Mutating a minibinder against L-2-amino-thiazoline-4-carboxylic acid hydrolase

The target was L-2-amino-thiazoline-4-carboxylic acid hydrolase from the Terrabacteria group, or possibly one domain of it.

Target sequence: MAIFKFYQIYRSIKEELGEDMVLKLFPEYPTLPDKMSSQEQAKLGKLITDRMDELLDKETISRVRHKHCCNVPKEHIVKIKELKGRCSSIDEILTEYSDFLSPGHVKRHENSLTFSFGWGKCVCGMFRKLENYEPVSETWCECCNGHVIKIFNMICEKNTSSKIIETVACGGKDCIFEVNI

Starting binder: KVTADSVRSAVRTLREDYLDFTGMSSSGVDKDYVKEYIRESMKDFIKELTPELKELFEKTLDLLQ

Every structure and binding outcome here was predicted by computer, and none was measured.

Mutant 1. Relative to the starting binder, which served as the reference, Leu19→Pro, Asp20→Glu and Tyr37→Met probably made binding far worse. No reliable pose emerged. The binder's Asp20 had formed a salt bridge with target Arg128, and its Tyr37 had lain against target Asn71, Val72 and Pro73, hydrogen-bonding to the Asn71 backbone. Methionine cannot replace that hydroxyl, and proline may have distorted the first helix, so there were several suspects.

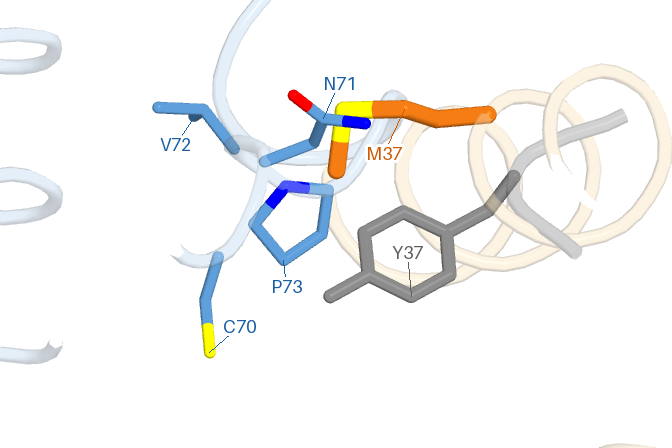
Tyr37→Met near target Cys70, Asn71, Val72 and Pro73, with the mutant overlaid on the earlier pose (old side chain gray, new one orange, target residues blue). These views use one predicted model apiece and draw its polar contacts as dashes; the text follows the consensus of the predictions, so the two can differ.

Mutant 2. Introducing Lys1→Met, Ser6→Glu and Phe21→Ala was predicted to lower binding sharply. Again the complex could not be placed with confidence. Binder Lys1 had only grazed the target and Ser6 had touched target Ile3, but Phe21 had filled a pocket formed by target Cys70, Pro73, Phe117, Val123 and His147. Emptying that largely nonpolar pocket seemed the likeliest cause.

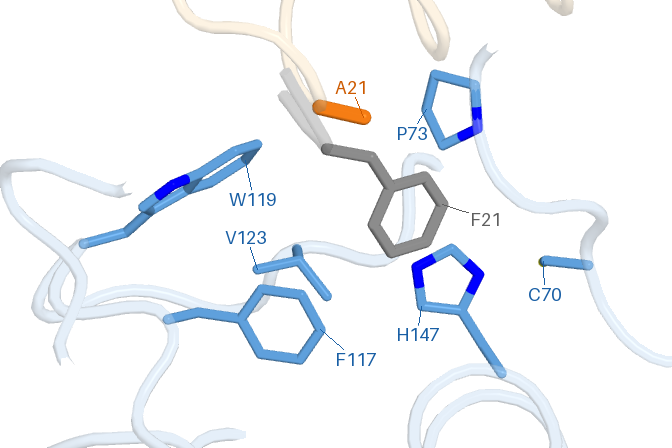
Phe21→Ala with target Cys70, Pro73, Phe117, Trp119, Val123 and His147.

Mutant 3. The Thr22→Gly, Asp44→Glu and Phe45→Leu substitutions greatly reduced predicted affinity. There was no trustworthy pose to inspect. In the reference, binder Thr22 sat against target Pro73 and His76, Asp44 paired with target Arg11, and Phe45 covered target Phe4 and Tyr7. Glycine could have loosened the first helix, and leucine offers less surface to aromatic neighbours, but the effects could not be separated.

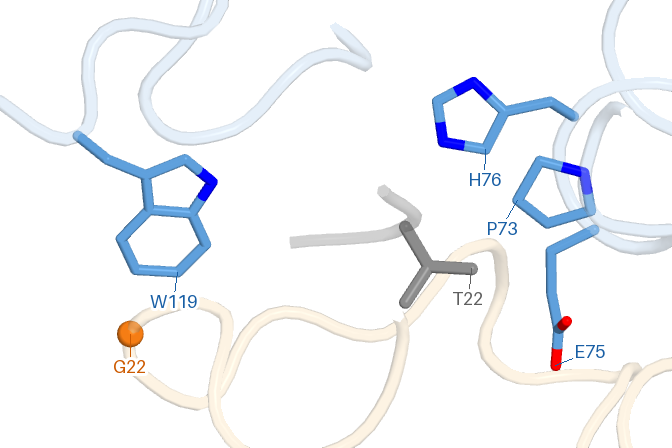
Thr22→Gly near target Pro73, Glu75, His76 and Trp119, with the mutant overlaid on the earlier pose.

Mutant 4. In this model, Asp5→Lys and Ser6→Ala appeared to leave the binder no better or worse at binding. Reversing the charge at binder position 5 broke a salt bridge with target Lys35, and the new lysine rested against target Asp34 instead. Ala6 gave up serine's contact with target Ile3. I took these contacts to be dispensable, and the reference stayed as it was.

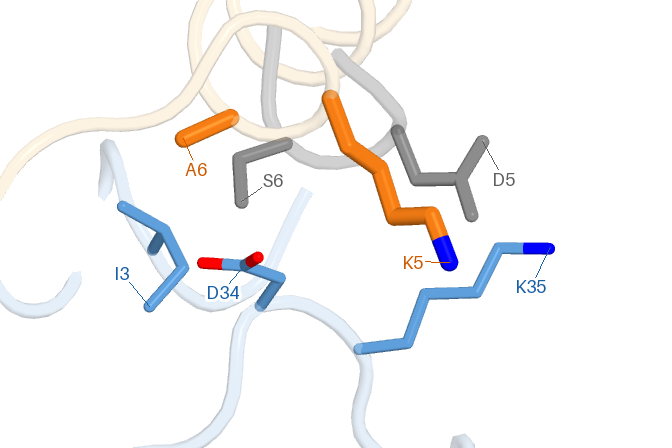
Asp5→Lys and Ser6→Ala with target Ile3, Asp34 and Lys35.

Mutant 5. I'd call Val29→Lys with Glu40→Tyr a loser for predicted binding. The binder's Tyr40 made fuller contact with target Asn71 than glutamate had, while Lys29, like valine, only brushed target Glu75. Elsewhere, binder Tyr18 lost its hydrogen bonds to target Glu75 and the Lys74 backbone, and binder Met24 left Glu75. Those losses may have outweighed the added contact.

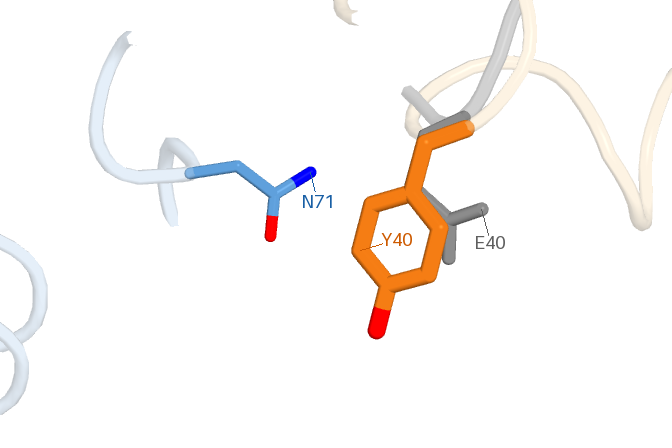
Glu40→Tyr beside target Asn71.

Mutant 6. Compared with the reference, Lys1→His, Leu19→Phe and Asp44→Ala probably weakened binding. Binder position 1 remained marginal, and Phe19 lost leucine's faint contact with target Trp119. Ala44 still touched target Arg11 but had no charge to pair with it. That missing salt bridge on the binder's second helix was the most plausible cause, though it was not tested alone.

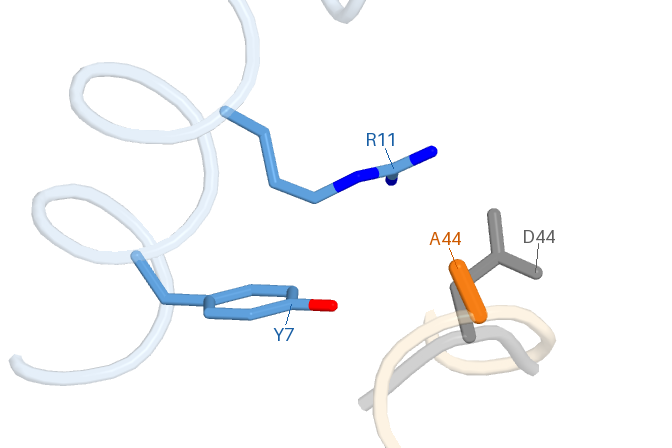
Asp44→Ala with target Tyr7 and Arg11.

Mutant 7. Introducing Tyr33→Leu and Glu36→Asp lowered predicted binding by a wide margin. The binder's Asp36 kept the salt bridge to target Lys74. Leu33 still met target Lys74 and Glu75 but no longer reached Val78, and binder Tyr18 and Asp30 lost hydrogen bonds to the same stretch. I suspected that the broad tyrosine ring had helped seat the binder against this target helix.

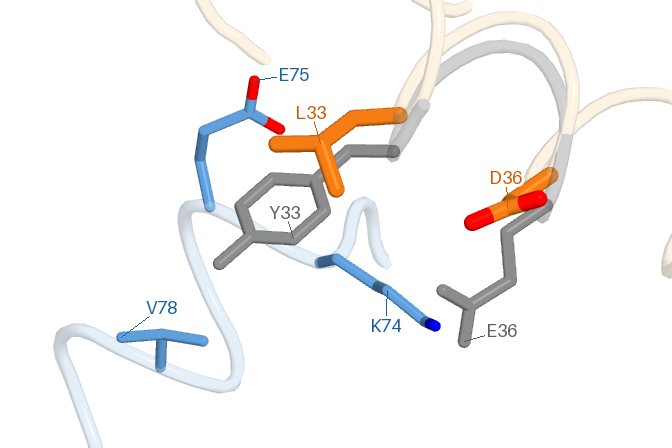
Tyr33→Leu and Glu36→Asp with target Lys74, Glu75 and Val78.

Mutant 8. The Leu14→Met, Glu16→Ser and Met42→Phe substitutions reduced the expected affinity. Both new hydrophobic side chains still contacted target Phe4, but the short, neutral Ser16 could not keep the salt bridge to target Arg128. Binder Ala10 also came away from Phe4, and binder Ser9 lost its hydrogen bond to the target's Met1 backbone. Either the lost charge pair or crowding around Phe4 could have been responsible.

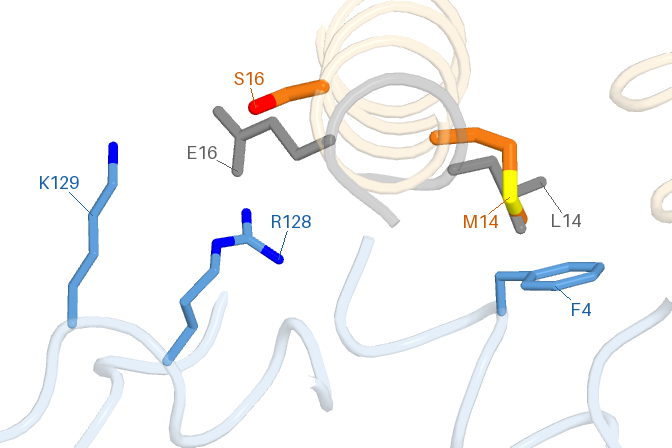
Glu16→Ser and Leu14→Met with target Phe4, Arg128 and Lys129.

Mutant 9. In this model, Phe21→Val and Glu48→Lys appeared to leave the binder much worse at binding. No dependable pose was found. Valine, like alanine before it, was probably too short to fill the pocket beside target Phe117 and His147. The other mutation replaced a glutamate that had hydrogen-bonded to target Tyr7, so it may have shared the blame.

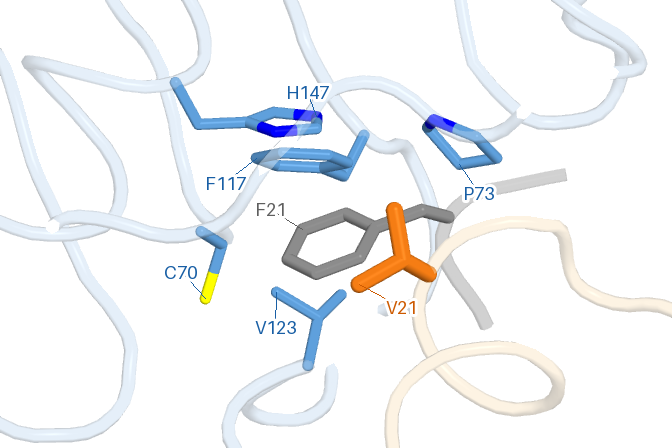
Phe21→Val with target Cys70, Pro73, Phe117, Val123 and His147.

Mutant 10. I'd call Met24→Pro with Phe45→Tyr a winner for predicted binding. Binder Met24, in the loop after the first helix, had touched target Glu75, whereas Pro24 nestled against target Pro103 and Trp119. Proline stiffens loops and stacks well on aromatic rings, which may have helped. Tyr45 retained the contacts with target Phe4 and Tyr7 and added a hydrogen bond from its own backbone to Tyr7. Binder Phe21 also reached target Cys144, while binder Glu48 lost its hydrogen bond to Tyr7. The credit could not be divided, and both mutations entered the new reference.

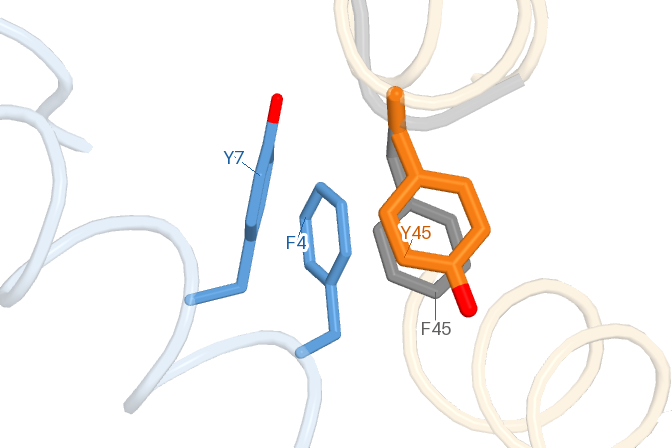
Phe45→Tyr with target Phe4 and Tyr7.

Mutant 11. Against this reference, Phe21→Met and Asp30→Glu probably made binding far worse. Binder Glu30 preserved its backbone hydrogen bond to target Glu75. Met21 kept its own to target His76, but of the pocket lining it touched only Pro73, and binder Thr22 lost its hold on target Pro73 and His76. Hydrophobicity alone seemed insufficient here, perhaps because a slender, flexible chain fitted the pocket poorly.

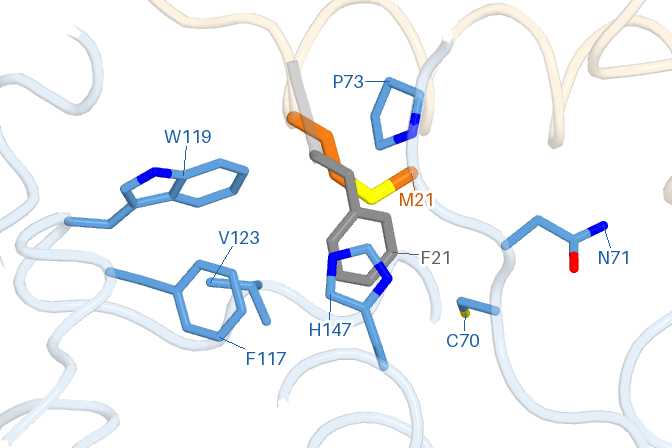
Phe21→Met with target Cys70, Asn71, Pro73, Phe117, Trp119, Val123 and His147.

Mutant 12. Introducing Asp20→Asn, Phe21→Leu and Ser27→Glu was predicted to raise binding. Binder Leu21 kept all of phenylalanine's pocket contacts except target Cys144, so an aromatic ring seemed unnecessary. Asn20 gave up the salt bridge to target Arg128 but hydrogen-bonded to the target's Val123 backbone, and its own backbone bonded to target Trp119. An amide can donate a hydrogen bond where a carboxylate cannot, which might explain the gain. Binder position 27 had no lasting target contact before or after. All three mutations were carried into the reference.

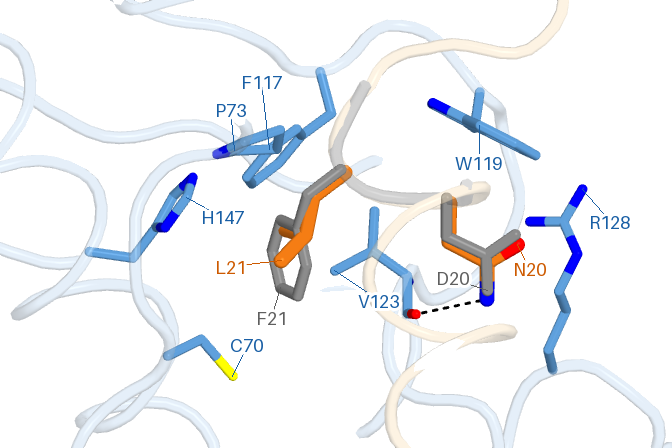
Phe21→Leu and Asp20→Asn with target Cys70, Pro73, Phe117, Trp119, Val123, Arg128 and His147.

Mutant 13. The Asn20→His and Leu21→Ile substitutions cut predicted affinity steeply. Binder His20 stayed against target Trp119, Val123 and Arg128 but lost the hydrogen bond to the Val123 backbone. Ile21 touched only target Pro73. Isoleucine, like valine, branches right next to the backbone, while leucine and phenylalanine widen one carbon farther out. That shape difference probably mattered, though histidine may also have contributed.

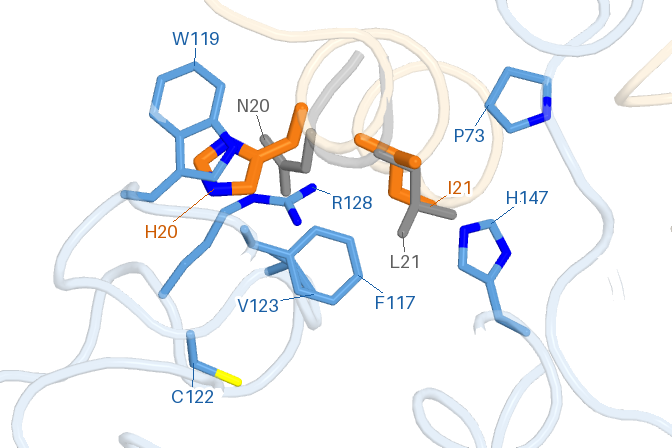
Leu21→Ile and Asn20→His with target Pro73, Phe117, Trp119, Cys122, Val123, Arg128 and His147.

Mutant 14. In this model, Thr13→Ile and Leu49→Met appeared to leave binding about where it was. Binder position 13 traded target Lys5 for Gly125, which binder Glu16 and Asp17 now also contacted. Meanwhile binder Thr3 and Asp5 slipped off target Asp34 and Lys35, so gains and losses may have cancelled. Position 49 stayed clear of the target, and the reference was retained.

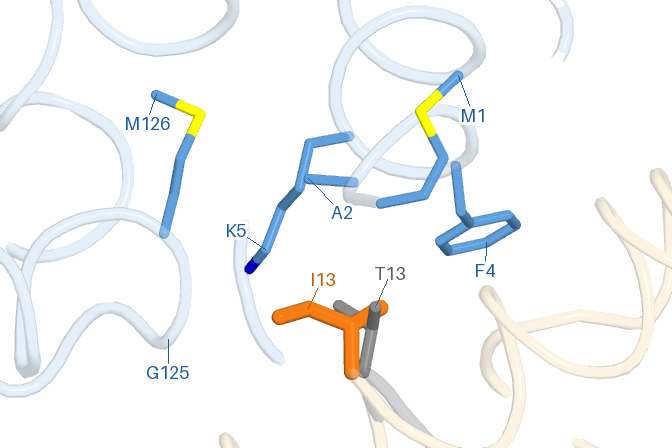
Thr13→Ile with target Met1, Ala2, Phe4, Lys5, Gly125 and Met126.

Mutant 15. I'd call Thr13→Ile, Leu14→Ile and Leu19→Ile neutral for predicted binding. This time binder Ile13 only skimmed target Phe4, Lys5 and Gly125. Ile14 maintained the contact with target Phe4, and Ile19 merely grazed target Trp119, as leucine had. These sites seemed less particular about branching than position 21, and none of the mutations was kept.

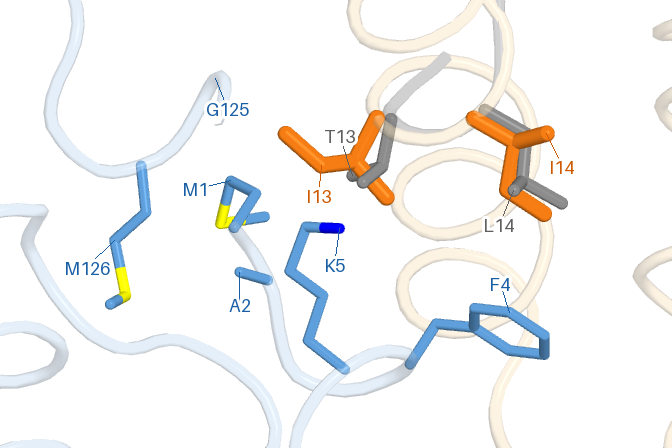
Thr13→Ile and Leu14→Ile with target Met1, Ala2, Phe4, Lys5, Gly125 and Met126.

Mutant 16. Relative to the reference, Leu14→Ile, Leu19→Ile and Leu49→Met probably left binding the same. Binder Ile14 again met target Phe4, while positions 19 and 49 had little or no target contact. Binder Glu48 regained its hydrogen bond to target Tyr7, Ser41 lost its bond to target Asn71, and Tyr33 lost touch with target Val78. That Val78 contact alone therefore seemed unlikely to explain mutant 7. The reference stood.

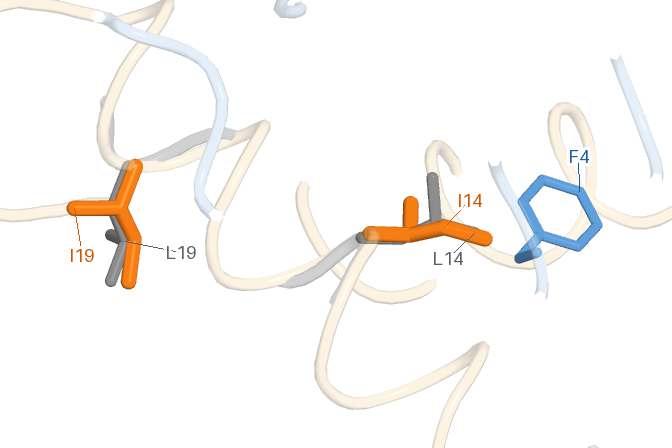
Leu14→Ile and Leu19→Ile, with target Phe4 shown.

The best design overall was mutant 12, carrying Asp20→Asn, Phe21→Leu, Met24→Pro, Ser27→Glu and Phe45→Tyr. It was predicted to bind far better than the starting binder, with a confidently modelled interface.

Final binder: KVTADSVRSAVRTLREDYLNLTGPSSEGVDKDYVKEYIRESMKDYIKELTPELKELFEKTLDLLQ

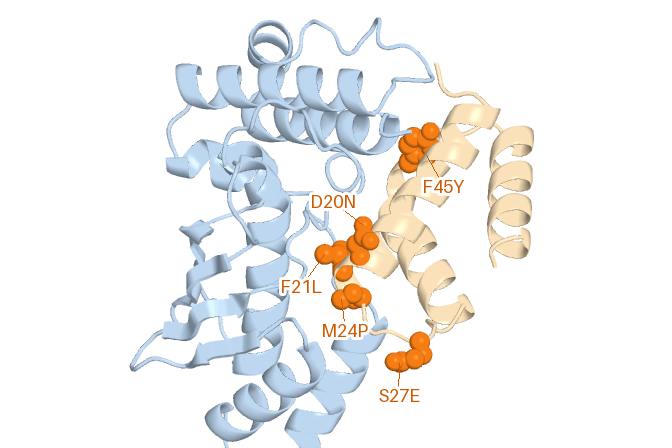
The whole final complex, with the target pale blue, the binder pale orange and side chains that differ from the start as orange spheres.

The predictions favored a binder anchored by position 21 in the pocket formed by target Cys70, Pro73, Phe117, Val123 and His147. Leucine or phenylalanine fitted there, while every mutant with alanine, valine, isoleucine or methionine fared far worse. Nearby, the best design used Asn20 to hydrogen-bond to the target's Val123 backbone and Pro24 to sit against target Pro103 and Trp119.

Around that anchor, the models favored keeping binder Tyr18, Thr22, Tyr33 and Tyr37 along target residues 71 to 78, an aromatic at binder position 45 over target Phe4 and Tyr7, and acidic side chains at binder positions 16, 36 and 44 facing target lysines and arginines. Binder positions 5, 6, 13, 14 and 49 tolerated some change. Besides a poor fit at position 21, the things to avoid appeared to be proline or glycine late in the first helix, smaller replacements for the interface aromatics at 33, 37 and 45, and loss of the charge at 16 or 44. Since mutations always came in groups, each of these preferences remained an inference.